A methionine on one of the target's helices marks this site, with hydrophobic side chains around it and acidic ones close by in sequence. It belongs to an archaeal YkgJ family cysteine cluster protein, and the binder is a nanobody. All structures and binding outcomes here are computed predictions, not measured results.

The target, possibly a single domain of the protein, is: MDKFICHGCAKCCKKFGPKGLPLFEFEKKKAKEIALRKGIAINILPTEVFLDKKSGQRFAVLYGLFQEPCPFLKDNQCSIYDERFMICRQFPVFSTASFRFAKIKGAPEFMECGNFDTAKQFSQFLSKEFKSIPEIEEYLKNTYETCFDVAKKSNEESERIMDKLIALEKEGKIDLKSVDYKSLKKDEKVLGFSEFLKSIPN

The starting nanobody is: EVQLVESGGGLVQAGGSLRLFCAASGFRIILSNQAWLRQAPGKRREWVALIFRMGFFFYADSVKDRFTISRDNAKNTVSLQMNSLKPEDTAIYFCARESRSGDVLWGQGTQVTVSS

Computed backbone of the complex, before any changes:
Amino acid sequence: MDKFICHGCAKCCKKFGPKGLPLFEFEKKKAKEIALRKGIAINILPTEVFLDKKSGQRFAVLYGLFQEPCPFLKDNQCSIYDERFMICRQFPVFSTASFRFAKIKGAPEFMECGNFDTAKQFSQFLSKEFKSIPEIEEYLKNTYETCFDVAKKSNEESERIMDKLIALEKEGKIDLKSVDYKSLKKDEKVLGFSEFLKSIPN
Amino acid sequence: EVQLVESGGGLVQAGGSLRLFCAASGFRIILSNQAWLRQAPGKRREWVALIFRMGFFFYADSVKDRFTISRDNAKNTVSLQMNSLKPEDTAIYFCARESRSGDVLWGQGTQVTVSS
Repeated sequence: MDKFICHGCAKCCKKFGPKGLPLFEFEKKKAKEIALRKGIAINILPTEVFLDKKSGQRFAVLYGLFQEPCPFLKDNQCSIYDERFMICRQFPVFSTASFRFAKIKGAPEFMECGNFDTAKQFSQFLSKEFKSIPEIEEYLKNTYETCFDVAKKSNEESERIMDKLIALEKEGKIDLKSVDYKSLKKDEKVLGFSEFLKSIPN
Repeated sequence: EVQLVESGGGLVQAGGSLRLFCAASGFRIILSNQAWLRQAPGKRREWVALIFRMGFFFYADSVKDRFTISRDNAKNTVSLQMNSLKPEDTAIYFCARESRSGDVLWGQGTQVTVSS
């Protein structure tokens, strides 16, 4: 059974979206540890930030790595391939249900991969080869098993964060306002999500 | 109870603009995948715009540079700004979200009609 194999085109390693390469809080720690071990400087900023109006605390639920090309790219190969972050490991499967929305068109530039010339060709292939969404999902699961499992785990982590925030809001313990991370002052304190949760009185 | 409710549809002349809204209840839209799809009379449902968790988004080629998807976390809504509308954009527009099981949650749809 064919597996996804990186061909070293480095397209997804050279260009991220406007919020950088997305990282969960636990991945920010991992990235810093790897960077220290390798003697590499990295620039990670909070990108999905809330202000809790009850405590006055700002916290982040997502971060971005803002260096392009990726600081771990060496000779068009990922120097940390076996330790890649979830967003890199789940490529080309962004969501367990992404293909149920529609045929894939106009994929973001970092979704392009040497295995598929364009997102259009990939969408056309899936549309021609399979009659139903369950068949497409079975093909992706069998062909990209590791990527599909990582995409599922990434979705589960996102849902865990959302569930905790909803529960705290319903209990009246927090009152959230979204913050544009670009408006943050350089010295402004932004807690990690886990630290924020510990700071909420019972 | 998890729900998506679309609004903002209507009749507009070609070249005009409309803004669609998708109000979510029973979950927070941040860090989740949402989409706008549309279905024209006698046609298959087609993808229009996606917003992935972490804030990445993209568009179908037929609407690129004319439509803009956005997310308002405070109001728990996803919107679709539709500019330079063409008769070919006439359709029922649906908001959709990926559930925890991987199934898709759909709204009821809102009609957009573009007259020539």

Numbering runs sequentially along each chain, not by an antibody scheme, and that methionine is Met162. At the start, CDR1 covers it, CDR2 reaches toward target Phe24 and Phe94, and CDR3 meets target Glu159, Asp163 and the stretch from Ser95 to Phe101.

The first variant combines R28Y, E98L and G102H, and is expected to be a much weaker binder than the start. It cannot be placed reliably on the target. Originally, binder Arg28 forms a salt bridge with target Glu169, Glu98 hydrogen-bonds to target Ser95 and Ala97, and the Gly102 backbone bonds to target Arg100. Leucine cannot make the glutamate's hydrogen bonds, but any of the substitutions could be responsible.

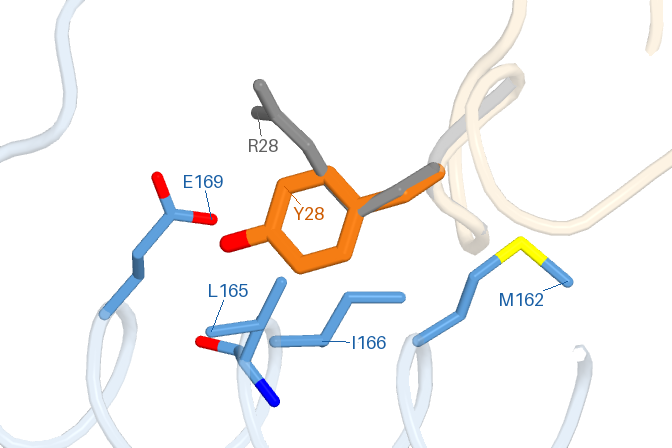
R28Y laid onto the earlier pose near target Met162 and Glu169, with the old side chain gray, the new one orange and target residues blue. Here and below, any dashes link polar atoms that lie close in one sampled model; a bond that most other predictions lack is treated as absent in the text.

M54G, in CDR2, is expected to enhance affinity. The methionine rests against target Pro22, Phe24 and Leu62, whereas glycine only grazes that area. The nanobody shifts, bringing its Arg28 onto target Leu176 and its framework Glu46 into a salt bridge with target Lys105. Removing the side chain may let the whole binder settle better. This variant becomes the incumbent, the best design so far and the base for further substitutions.

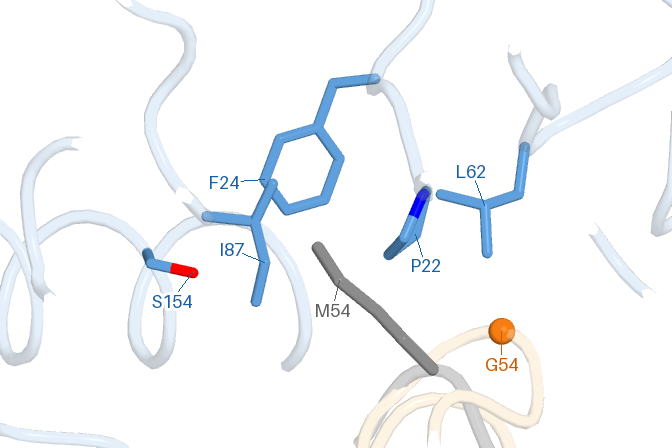
M54G beside target Pro22, Phe24 and Leu62.

The calculation strongly disfavors E98T, in CDR3. The incumbent's glutamate lies along target Ser95 to Ala97, hydrogen-bonding to the Thr96 side chain and to the backbone of Thr96 and Ala97. No trustworthy pose emerges with threonine, which lacks the carboxylate and is probably too short to maintain that network.

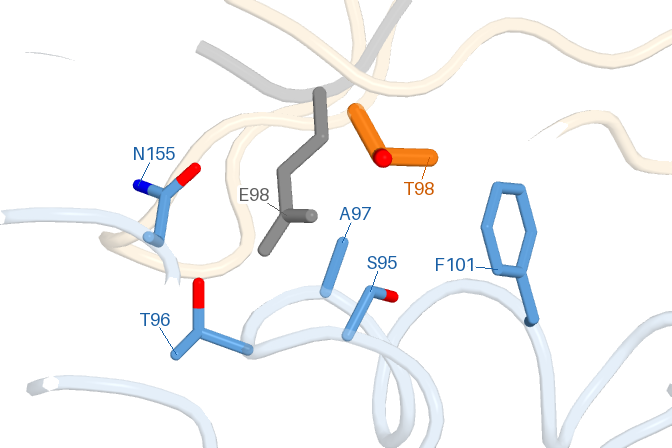
E98T laid onto the earlier pose, with target Ser95, Thr96 and Ala97.

L31V, in CDR1, is expected to reduce affinity. Leucine reaches target Leu62 and Ile161 while its backbone bonds to Ser158; valine merely brushes Met162. The pose moves, and binder Phe56 and Phe58 leave target Phe91. This hydrophobic patch seems to need more reach than valine offers.

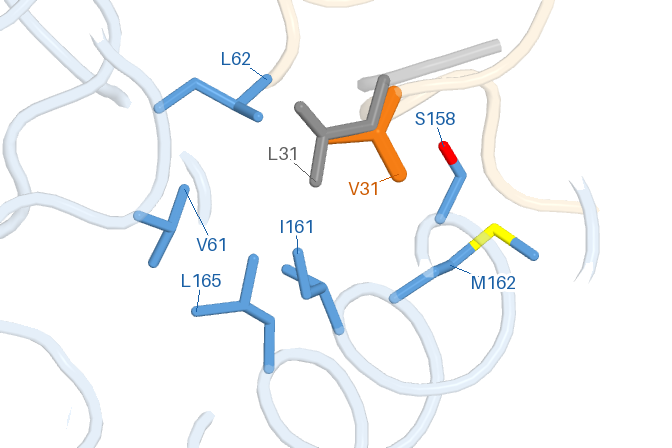
L31V among target Leu62, Ser158, Ile161 and Met162.

With V104F, in CDR3, the nanobody is expected to be a stronger binder. Valine touches only target Phe101, while the ring extends across Ala97 and Ser98 as well. Broader coverage of this helical stretch apparently outweighs losses elsewhere, including the salt bridge from binder Glu46. Phe104 joins Gly54 in the incumbent.

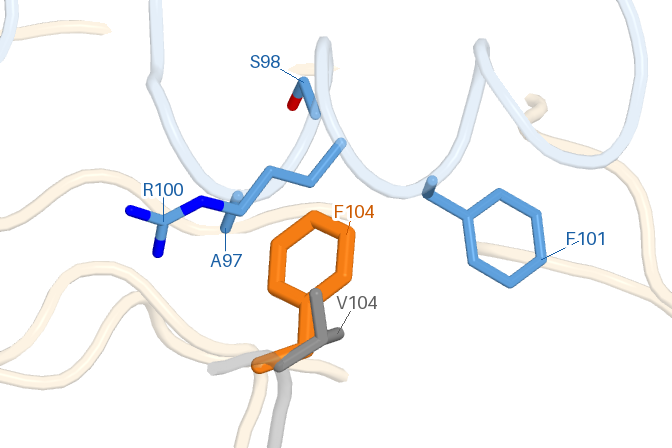
V104F against target Ala97, Ser98 and Phe101.

R100Y, also in the binder's CDR3, is expected to reduce affinity sharply. The arginine forms salt bridges with target Glu159 and Asp163. Tyrosine still lies against Glu159 but pairs with neither charge, which suggests that this acidic face needs a positive partner more than it needs covering.

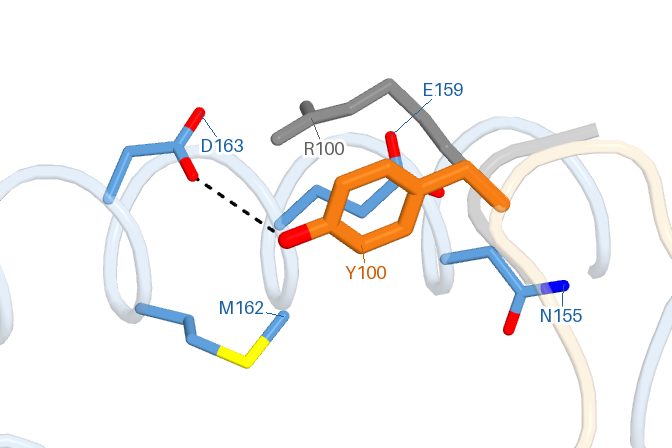
Binder R100Y facing target Glu159 and Asp163.

The combination of I30V, L50Q and S101E is favored by the calculation. In CDR1, Val30 meets target Glu48, Phe50 and Val61, where the incumbent's isoleucine meets only Phe50. In CDR2, Gln50 replaces leucine's simple contact with target Ser95 by hydrogen bonds to Ser95 and Ser98, a sensible match for those hydroxyls. CDR3 position 101 stays at the fringe of target Arg100. The credit cannot be divided, and all three are carried forward.

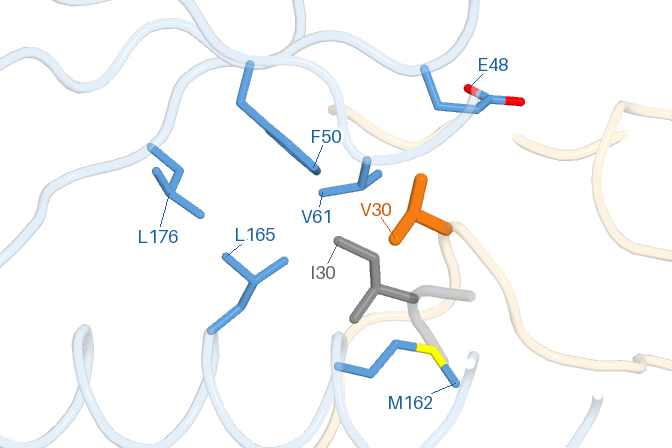
I30V near target Glu48, Phe50 and Val61.

L31R is expected to give a much weaker binder. The CDR1 leucine now nestles among target Val61, Leu62, Ser158, Ile161 and Met162. The variant has no dependable pose, but burying a long, charged side chain in such nonpolar surroundings is likely to be costly.

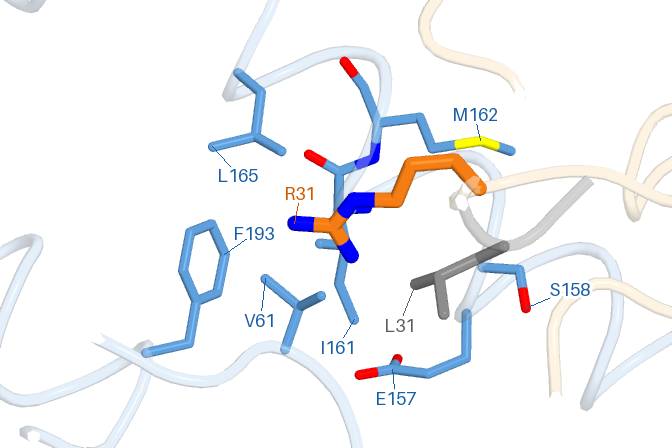
L31R laid onto the earlier pose, with target Val61, Ile161 and Met162.

Together, R53K, F58W and E98L are heavily disfavored by the calculation. In the incumbent's CDR2, Arg53 lies against target Phe24 and Leu62 and hydrogen-bonds to Gln90 and Ser154, while Phe58 touches target Phe94. The new contacts are unknown because the placement is uncertain. Suspicion falls on the loss of binder Glu98, whose replacement by threonine is predicted to be damaging alone, though the other substitutions may contribute.

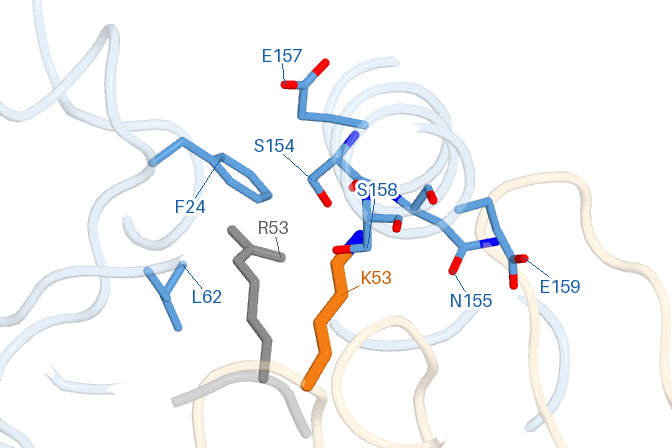
R53K laid onto the earlier pose, with target Phe24, Leu62 and Ser154.

The variant carrying V30I, G102N and F104V is expected to be a far weaker binder. The backbone of binder Gly102 bonds to target Thr96 and Ala97; asparagine still bonds to Thr96 but loses the link to Ala97. Val104 gives up the ring's contacts with target Ala97 and Ser98, and Ile30 trades target Glu48 and Val61 for Met162. A poorer CDR3 fit is plausible, although no substitution is tested alone here.

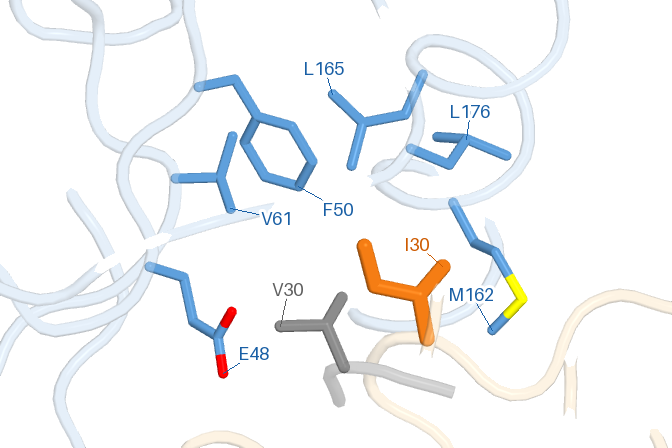
V30I near target Glu48, Phe50, Val61 and Met162.

L31M, R53K and E101D are jointly expected to reduce affinity. Binder Met31 keeps leucine's neighbors and adds target Phe24, and Asp101 gains a backbone hydrogen bond to target Arg100. Against that, Lys53 keeps the bond to target Ser154 but not to Gln90, and binder Val30 slips off target Val61. With gains and losses so mixed, the contacts do not clearly explain the result.

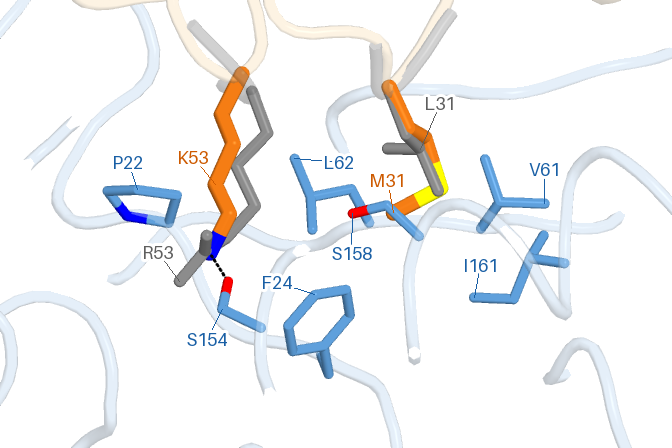
L31M and R53K with target Phe24, Leu62, Ser154 and Ile161.

Pairing R28Y with V30Q in CDR1 is expected to enhance affinity. Arg28 touches target Ile166 and forms a salt bridge with Glu169; tyrosine hydrogen-bonds to that glutamate and spreads its ring over target Phe50, Met162, Ile166 and Leu176. Gln30 stays against target Glu48 and Phe50, leaves Val61 and adds a hydrogen bond to Ser178. Either could supply the gain, and both enter the incumbent. Tyr28 is thus acceptable in this setting, making it a less likely culprit in the first variant.

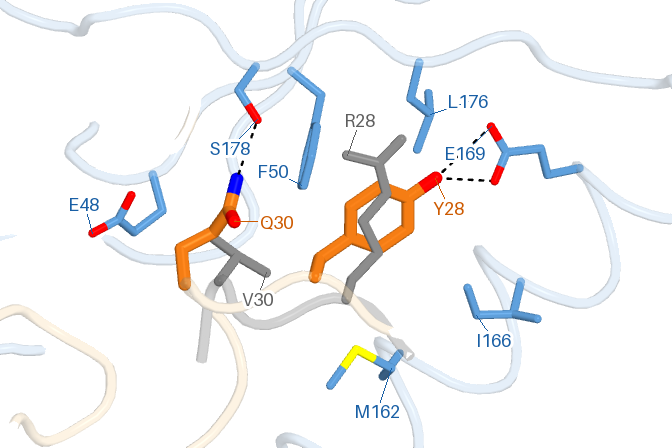
R28Y and V30Q with target Phe50, Met162, Glu169, Leu176 and Ser178.

D103A, in CDR3, leaves predicted affinity about the same. The aspartate forms a salt bridge with target Arg100, whereas alanine hardly reaches target Ala97. That ion pair may be worth little, or a regained hydrogen bond between binder Arg53 and target Gln90 may compensate. The incumbent keeps Asp103.

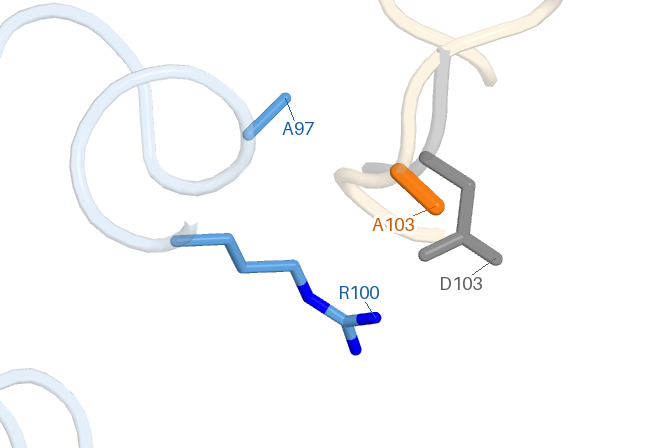
D103A beside target Ala97 and Arg100.

R97N, in the same loop, is expected to make a much weaker binder. The arginine pairs with target Glu159, and with the shorter, neutral asparagine no convincing pose is found. As at binder position 100, positive charge opposite the acidic helix appears important.

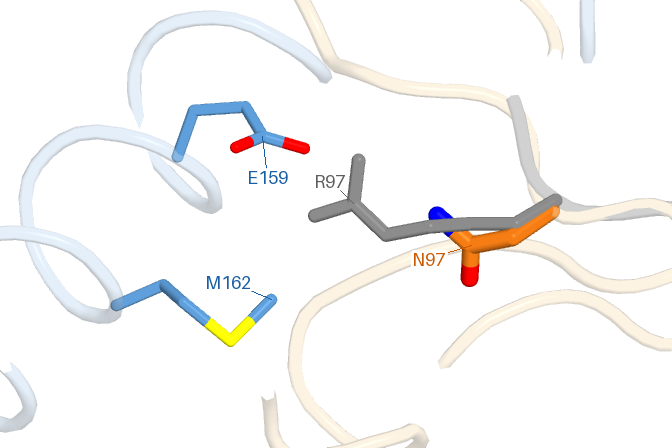
R97N laid onto the earlier pose, with target Glu159 and Met162.

Q50D with F56D, both in CDR2, is neither favored nor disfavored by the calculation. Asp50 preserves the glutamine's hydrogen bond to target Ser98. Phe56 covers target Gly17, Pro22, Ile87 and Phe94, while Asp56 only skims that area. The ring may matter less than its contacts imply, unless the substitutions offset each other. Neither is kept.

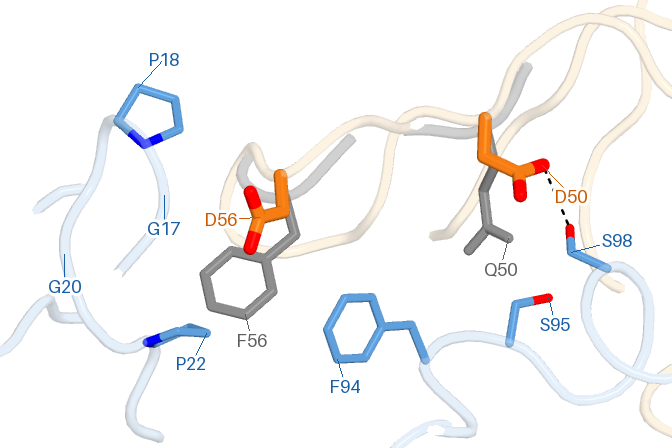
F56D and Q50D with target Gly17, Pro22, Phe94 and Ser98.

Y28P, N33F and F57L, taken together, are disfavored by the calculation. Pro28 retains target Met162, Ile166 and Leu176 but loses Phe50 and the hydrogen bond to Glu169. Also in CDR1, Phe33 settles on target Ser95 and Ser98, where asparagine makes only glancing contact nearby. In CDR2, Leu57 loses the phenylalanine's contact with target Pro18. The lost aromatic contacts are a plausible cause, but the blame cannot be assigned.

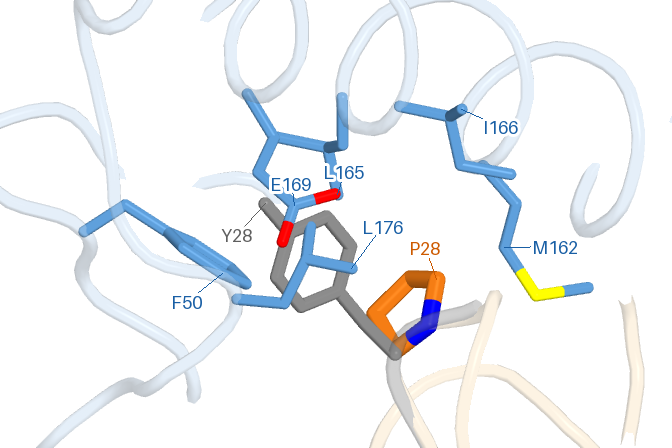
Y28P with target Phe50, Met162, Ile166 and Glu169.

The best design overall is the incumbent established by R28Y and V30Q. It differs from the start by R28Y, I30Q, L50Q, M54G, S101E and V104F, and is expected to be a much stronger binder, with a confidently modelled interface.

Its sequence is: EVQLVESGGGLVQAGGSLRLFCAASGFYIQLSNQAWLRQAPGKRREWVAQIFRGGFFFYADSVKDRFTISRDNAKNTVSLQMNSLKPEDTAIYFCARESREGDFLWGQGTQVTVSS

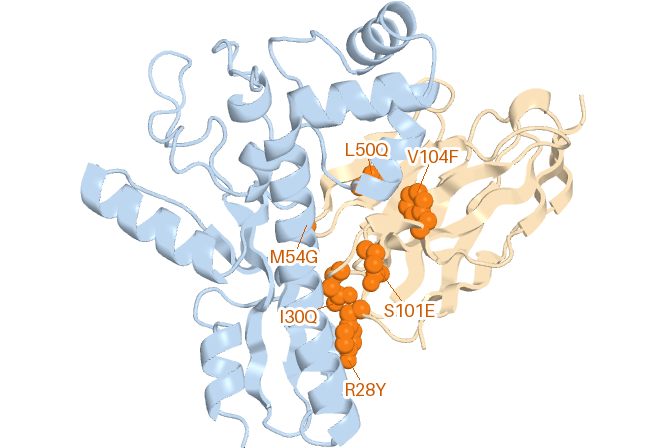
The final complex, with the target pale blue, the binder pale orange and side chains that differ from the start as orange spheres.

Against this target, the predictions favor a CDR3 with arginines at 97 and 100 facing target Glu159 and Asp163, a glutamate at 98 hydrogen-bonding to target Ser95 and Thr96, and an aromatic ring at 104 over target Ala97 to Phe101. They also favor leucine at binder position 31, in the hydrophobic patch beside target Met162, and glycine over methionine at binder position 54. Each of these preferences rests on a substitution tested alone.

On the less direct evidence of combined substitutions, they favor binder Tyr28 and Gln30, which join surface contact with hydrogen bonding, a polar residue at 50 for target Ser98, and retention of binder Arg53 and Gly102. Binder positions 56 and 103 look more tolerant. What the predictions discourage is shortening or charging position 31, neutralizing either CDR3 arginine, and removing the carboxylate at 98.